Recognition of a pentapeptide repeat-containing protein by a helical minibinder

A valine on a target helix, approached by both helices of a 75-residue minibinder, marked this site on a pentapeptide repeat-containing protein from Streptomyces filipinensis. Every structure and every effect on binding described here came from computation, not experiment.

Target sequence: MRIGGVLALEQVVQDAPEQATHAAQVLGHFVRDRAPPRPGYAPDGEPTPTDTSLPTIPEADVQVALTSLTRPKSRAHVDQSEMLSFATLYLAGARLFGADLTRADLSWANLTDVPGLTPEQVRSARINAETVLPPNIRTAVGLSTT

Starting binder: SMTEKKINRHKKVLKFLFSVESQLEKKLSDPKAGLSKSTRRELKDALKGVQEFIRSFEKDLKRLKKKLKKERRSQ

Co-folded model of the target and the binder:
């Protein structure tokens, strides 16, 4: 059901690029509501369970929203004051091939096992020492432990 | 105030979502559209998805309005 809504918004932006900021606000809110919080960052302060309760890849509706949110053509029309935030989210296994992560907030996000993630994508985003990245990407971007 | 800014942002997003909902409803009701069975199914699924987004934002807007009311009573 929600996948159809995501695709509808994507089509609206294709037909009317000036609506891209509104679509991004909807899809960003959806992702933050639906994606699991990274362990230790539960909204009510309670610890999340261990990794055994977390998905190995995002739910299909979350993945479709991530793809739409980060599509370079769509992002080009989003108001630059609109921050794309995945901060503190558990996004292990997300598919981000060709995604535009420019100025996206990945602080404390978990991007374990994200296939096709590139150093360039990560360098364009906001990260911190707590951001979990695939090891080859972490090494390539020189992420410190400070 | 920050809460007022968030409320205004949610209202603008809801107006946009209602516009998308209306566009989908018009496509589904248009006798001249000649929609295939699979296209009609896709549009119905899209409409349900947009309606879920509307409900999510309406719920959050209600929460923000309560928060603003409490803030004003504390001032």
């Amino acid at each position: 059901m929600r996948i159809g809504g995501v695709l509808a918004l994507e089509q609206v932006v294709q037909d009317a690029p000036e609506q891209a900021t509104h679509a991004a606000q909807v899809l960003g809110h959806f992702v933050r509501d639906r994606a699991p919080p990274r362990p230790g960052y539960a909204p009510d302060g309670e610890p999340t369970p261990t990794d055994t309760s977390l998905p190995t890849i995002p739910e299909a509706d979350v993945q479709v929203a991530l793809t739409s949110l980060t599509r370079p053509k769509s992002r080009a029309h989003v108001d630059q004051s609109e921050m794309l935030s995945f901060a503190t989210l558990y996004l292990a296994g997300a598919r981000l091939f060709g995604a535009d992560l420019t100025r996206a907030d990945l602080s404390w996000a978990n991007l374990t096992d994200v296939p096709g993630l590139t150093p360039e994508q990560v360098r364009s985003a906001r990260i911190n020492a707590e951001t979990v990245l695939p090891p080859n990407i972490r090494t390539a971007v020189g992420l410190s432990t400070t | 105030s920050m809460t007022e800014k968030k409320i205004n942002r949610h209202k603008k997003v809801l107006k946009f979502l209602f516009s998308v909902e209306s566009q989908l409803e018009k496509k589904l009701s248009d006798p001249k559209a000649g929609l295939s069975k699979s296209t009609r199914r896709e549009l119905k699924d899209a409409l349900k998805g947009v309606q879920e987004f509307i409900r999510s934002f309406e719920k959050d807007l209600k929460r923000l309005k309560k928060k603003l009311k409490k803030e004003r009573r504390s001032q």

That valine, Val26, met Phe16 and Leu17 from the binder's first helix and Phe53 and Phe57 from its second. Binder Val13 and Val20 extended the packing, while binder Arg9 and Glu52 formed salt bridges with target Glu82 and Arg2, respectively. Each design below mutated the parent sequence, meaning the best binder up to that point, and was compared with it.

1. Leu17Met and Glu52Asp replaced the leucine resting on target Val26 and the glutamate paired with target Arg2. Introduced into the parent sequence, they produced a large loss in predicted binding and were discarded. The binder could no longer be placed reliably. Methionine's flexibility or aspartate's shorter reach may have been responsible.

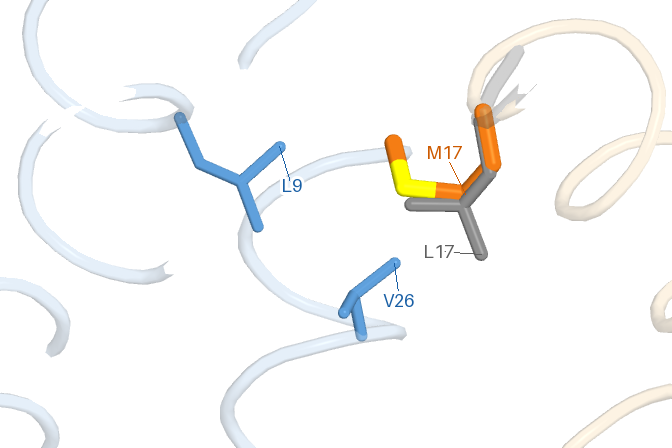
Leu17Met is shown with target Leu9 and Val26, the old side chain in gray, the new in orange and target residues in blue. Here and below, any dashes link polar atoms that lie close in one sampled model; some don't hold up in repeat predictions, and the text doesn't count them.

2. Ser29Ala removed a first-helix hydroxyl that had no lasting contact with the target. So edited, the binder was predicted to bind about as strongly, and the parent sequence stood. Alanine also stayed clear of the target. A hydrogen bond appeared between binder Ser56 and target His29, apparently to little effect.

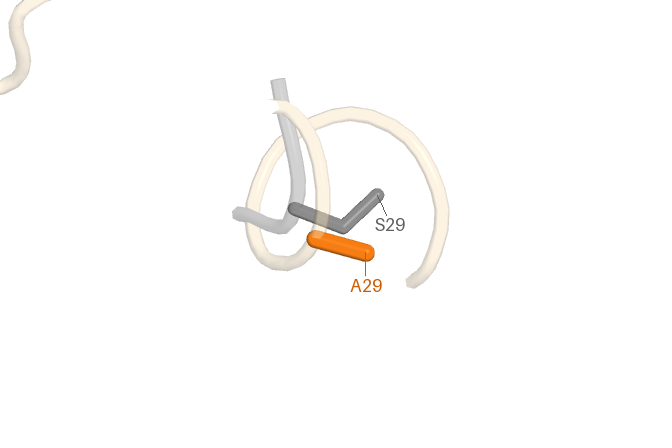
Ser29Ala is shown, with no target residue near enough to draw.

3. Phe16Ile replaced a first-helix ring lying against target Leu9, Val12, Gln19, His22, Ala23 and Val26. The mutation gave a lower computed affinity and was dropped. No dependable binding geometry emerged. Isoleucine is hydrophobic too, but probably could not cover the broad surface that the ring had spanned.

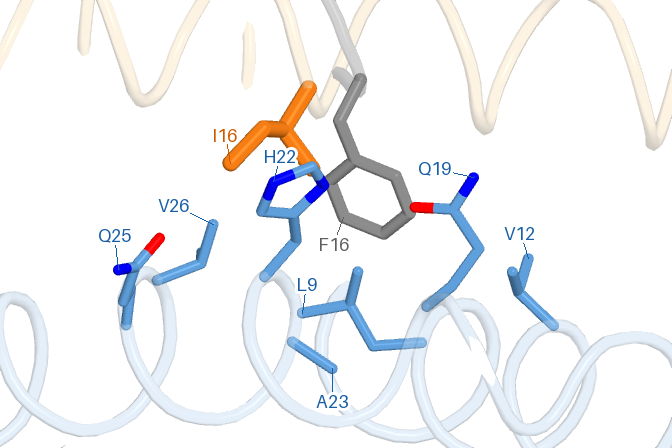
Phe16Ile is shown among target Leu9, Val12, Gln19, His22, Ala23, Gln25 and Val26.

4. Lys59Arg and Asp60Ser changed a second-helix lysine with no stable target partner and an aspartate that grazed target His29. Together they produced a gain in predicted binding and entered the parent sequence. Arg59 remained unpaired, Ser60 still grazed His29, and binder Ser56 gained a hydrogen bond to that histidine. The same bond had brought no benefit in design 2, so the contacts did not readily explain the gain.

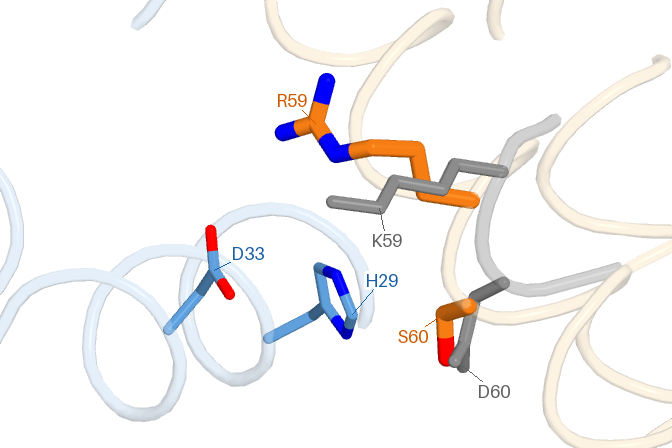
Asp60Ser and Lys59Arg are shown with target His29 and Asp33.

5. Arg59Tyr exchanged the new arginine, which had no persistent target contact, for an aromatic residue. With this mutation, the binder was expected to bind far less strongly, and arginine stayed. The modelled complex became uncertain. No lost contact accounted for this, although the positive charge shared by lysine and arginine may have mattered.

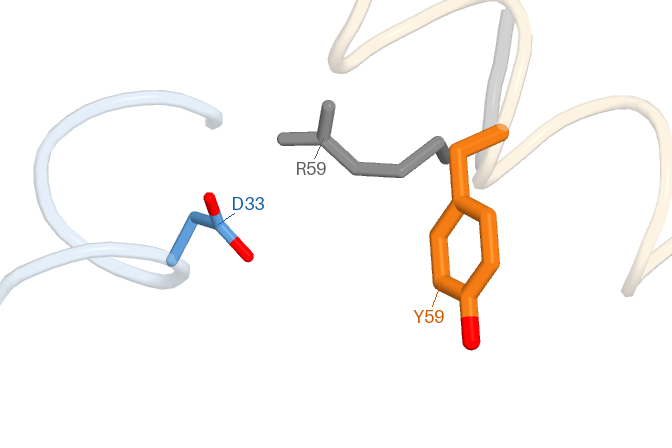
Arg59Tyr is shown with target Asp33.

6. Leu17Trp enlarged the first-helix side chain that lay on target Val26. The resulting computed affinity was severely compromised, and leucine was retained. The binder found no convincing placement, suggesting that an indole was too bulky for the middle of the interface.

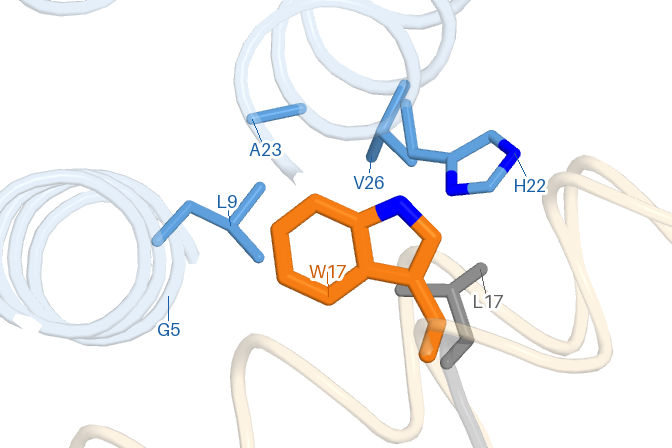
Leu17Trp is shown with target Gly5, Leu9, His22, Ala23 and Val26.

7. Val50Asp and Arg59Ile replaced a second-helix valine that brushed target Gly5 and Ala8, along with the unpaired arginine. The pair produced a large loss in modelled binding and was rejected. The bound arrangement was unresolved. Placing a carboxylate against a nonpolar surface was plausibly costly, but replacing Arg59 had already been damaging by itself in design 5.

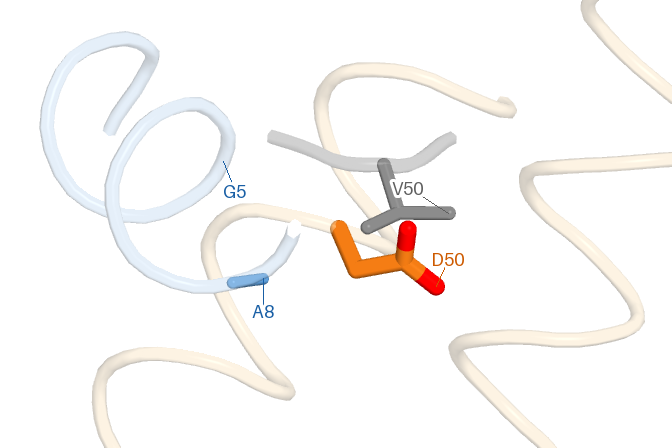
Val50Asp is shown with target Gly5 and Ala8.

8. Val20Ile added a methylene group to a first-helix residue that, in this parent sequence, rested on target Val12. Thus altered, the binder was predicted to bind much more weakly, and valine was kept. Its position on the target became unreliable. Such sensitivity to a conservative mutation suggested a close fit with little spare room.

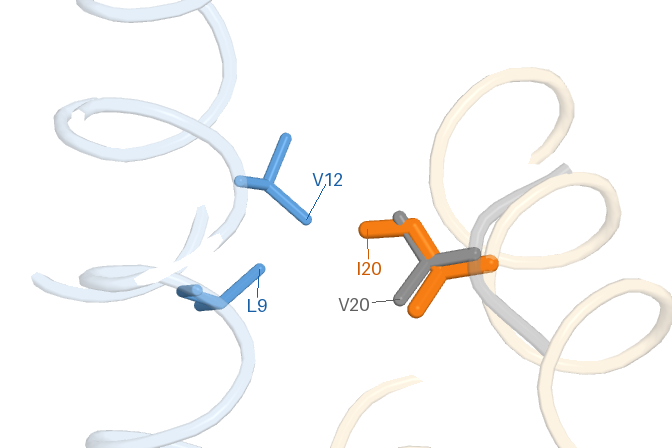
Val20Ile is shown with target Leu9 and Val12.

9. Phe53Thr and Ser60Gln changed the second-helix ring covering target Gly5, Leu9, Val26 and Phe30, and the serine at the edge of target His29. They gave a greatly reduced predicted affinity and were set aside. No clear binding mode remained. Loss of the large nonpolar ring seemed the likelier cause, though neither mutation was tested alone.

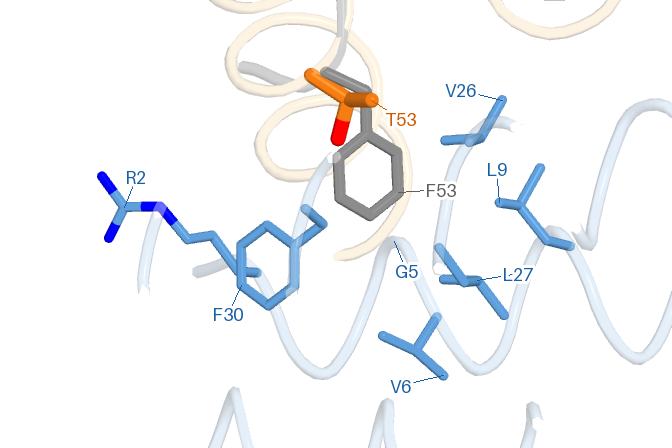
Phe53Thr is shown with target Arg2, Gly5, Val6, Leu9, Val26, Leu27 and Phe30.

10. Phe16Gln, Lys48Gln and Phe53Ile replaced both rings that shared target Leu9 and Val26, plus a lysine that skimmed target Met1. In the parent sequence they caused a steep loss in computed binding and were not adopted. The new contacts could not be assigned. The result was consistent with a need for broad aromatic surfaces, without separating the three mutations.

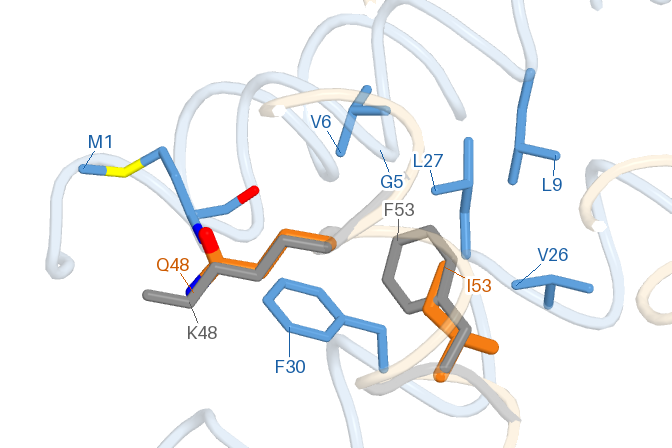
Phe53Ile and Lys48Gln are shown with target Met1, Gly5, Val6, Leu9, Val26, Leu27 and Phe30.

11. Ala46Ser and Val50Leu enlarged two second-helix residues that lightly touched target Gly5 and Ala8, the alanine also reaching Gly4. Carrying both, the binder was expected to bind far less strongly, and the parent sequence stood. No trustworthy complex was obtained. Small target residues let helices approach closely, so added bulk at either position may have held them apart.

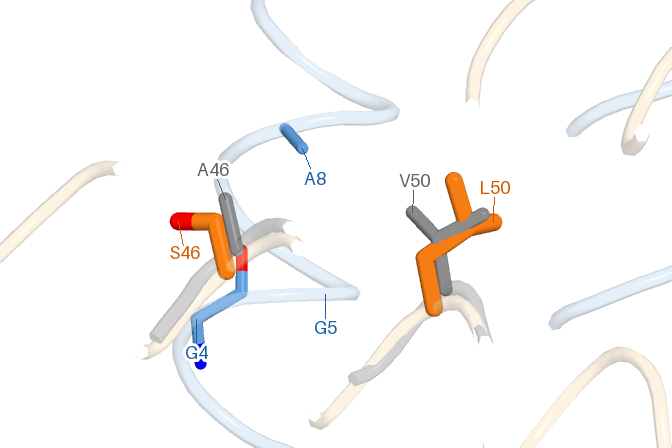
Ala46Ser and Val50Leu are shown with target Gly4, Gly5 and Ala8.

12. Ser22Ala and Lys48Ala replaced a first-helix serine without a regular target partner and the second-helix lysine bordering target Met1. Predicted affinity improved, and both were carried forward. Ala22 remained out of contact and Ala48 only skimmed Met1, but binder Phe53 now also reached target Val6. Alanine favors helices, so either mutation may have steadied the binder and helped seat that ring.

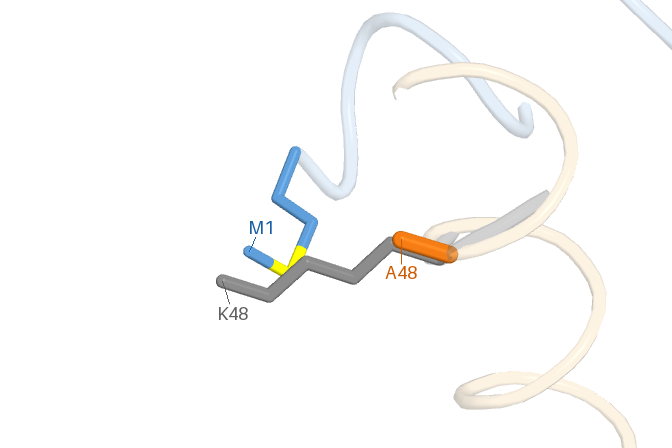
Lys48Ala is shown with target Met1.

13. Ala46Ile and Phe57Glu changed the alanine beside target Gly4, Gly5 and Ala8, and the ring lying on target Val26 and His29. They produced a large loss in predicted binding and were discarded. The binder's placement was ill defined. Crowding at position 46, a charge against nonpolar Val26, or both could have been the cause.

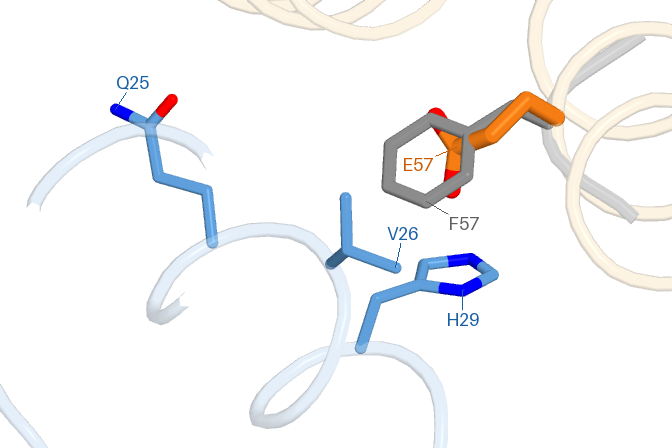
Phe57Glu is shown with target Gln25, Val26 and His29.

14. Ala46Gly removed the methyl group that brushed target Gly4, Gly5 and Ala8. So edited, the binder was predicted to bind more strongly and became the parent sequence. Glycine kept the same light contacts, while binder Val20 regained packing against target Leu9, as in the starting design. Although glycine usually destabilizes helices, here it may have allowed a closer approach to the target.

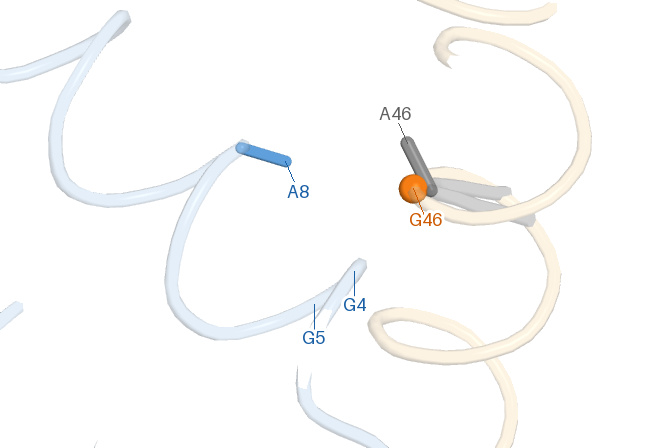
Ala46Gly is shown with target Gly4, Gly5 and Ala8.

15. Leu43Asn put a polar amide in place of a second-helix leucine that made no sustained target contact. Computed affinity was essentially conserved, and the mutation was not kept. Asparagine found no target partner either, suggesting that this position contributed little to recognition.

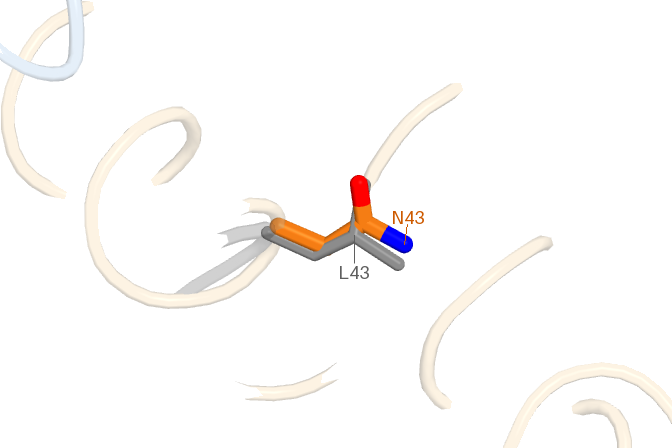
Leu43Asn is shown, with no target residue near enough to draw.

16. Lys12Ser, Glu52Tyr and Lys65Gln replaced two lysines lacking stable target contacts and a glutamate that still lay against target Arg2, though without its original salt bridge. Together they produced a gain in predicted binding and were retained. Ser12 formed a hydrogen bond to target His22, Tyr52 lay against target Arg2 and Phe30, and Gln65 remained free. The new bond and a ring suited to both cationic and aromatic neighbors were plausible contributors, but their effects were not separated.

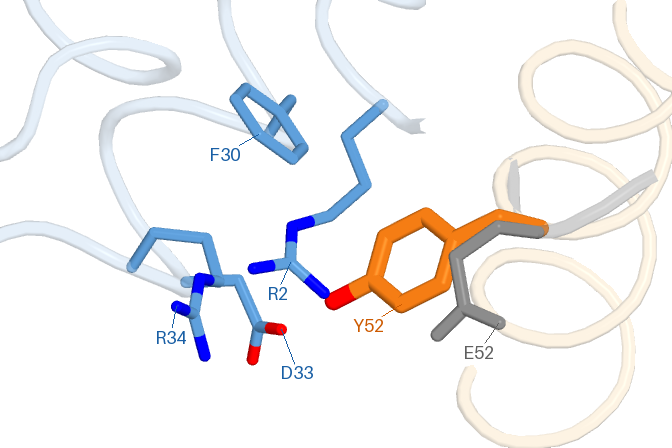
Glu52Tyr is shown with target Arg2, Phe30, Asp33 and Arg34.

Design 16 was the best overall, with a confidently modelled interface and far better predicted binding than the starting binder. It carried Lys12Ser, Ser22Ala, Ala46Gly, Lys48Ala, Glu52Tyr, Lys59Arg, Asp60Ser and Lys65Gln.

Final binder: SMTEKKINRHKSVLKFLFSVEAQLEKKLSDPKAGLSKSTRRELKDGLAGVQYFIRSFERSLKRLQKKLKKERRSQ

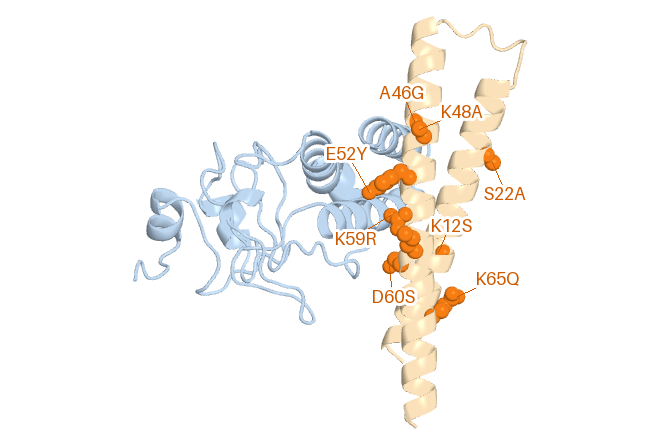
The final complex is shown with the target in pale blue, the binder in pale orange and side chains that differ from the start as orange spheres.

The predictions favored a closely fitted hydrophobic core over target Leu9, Val12, Val26 and Phe30. On the binder, this meant phenylalanines at 16, 53 and 57, leucine at 17 and valine at 20. Single mutations supported the choices at 16, 17 and 20, whereas the evidence for 53 and 57 came from contacts and combined mutations. Opposite target Gly4, Gly5 and Ala8, the preferred binder had glycine at 46 and kept valine at 50. Around the core, it paired Arg9 with target Glu82, Ser12 with target His22, Val13 with target Gln25, and Tyr52 with target Arg2 and Phe30.

The predictions argued against enlarging binder residues 17 or 20, giving up the ring at 16, or placing tyrosine at 59 despite that position's lack of contacts. Less directly, they disfavored removing the other core rings and adding bulk or charge where the second helix passed the target's glycines.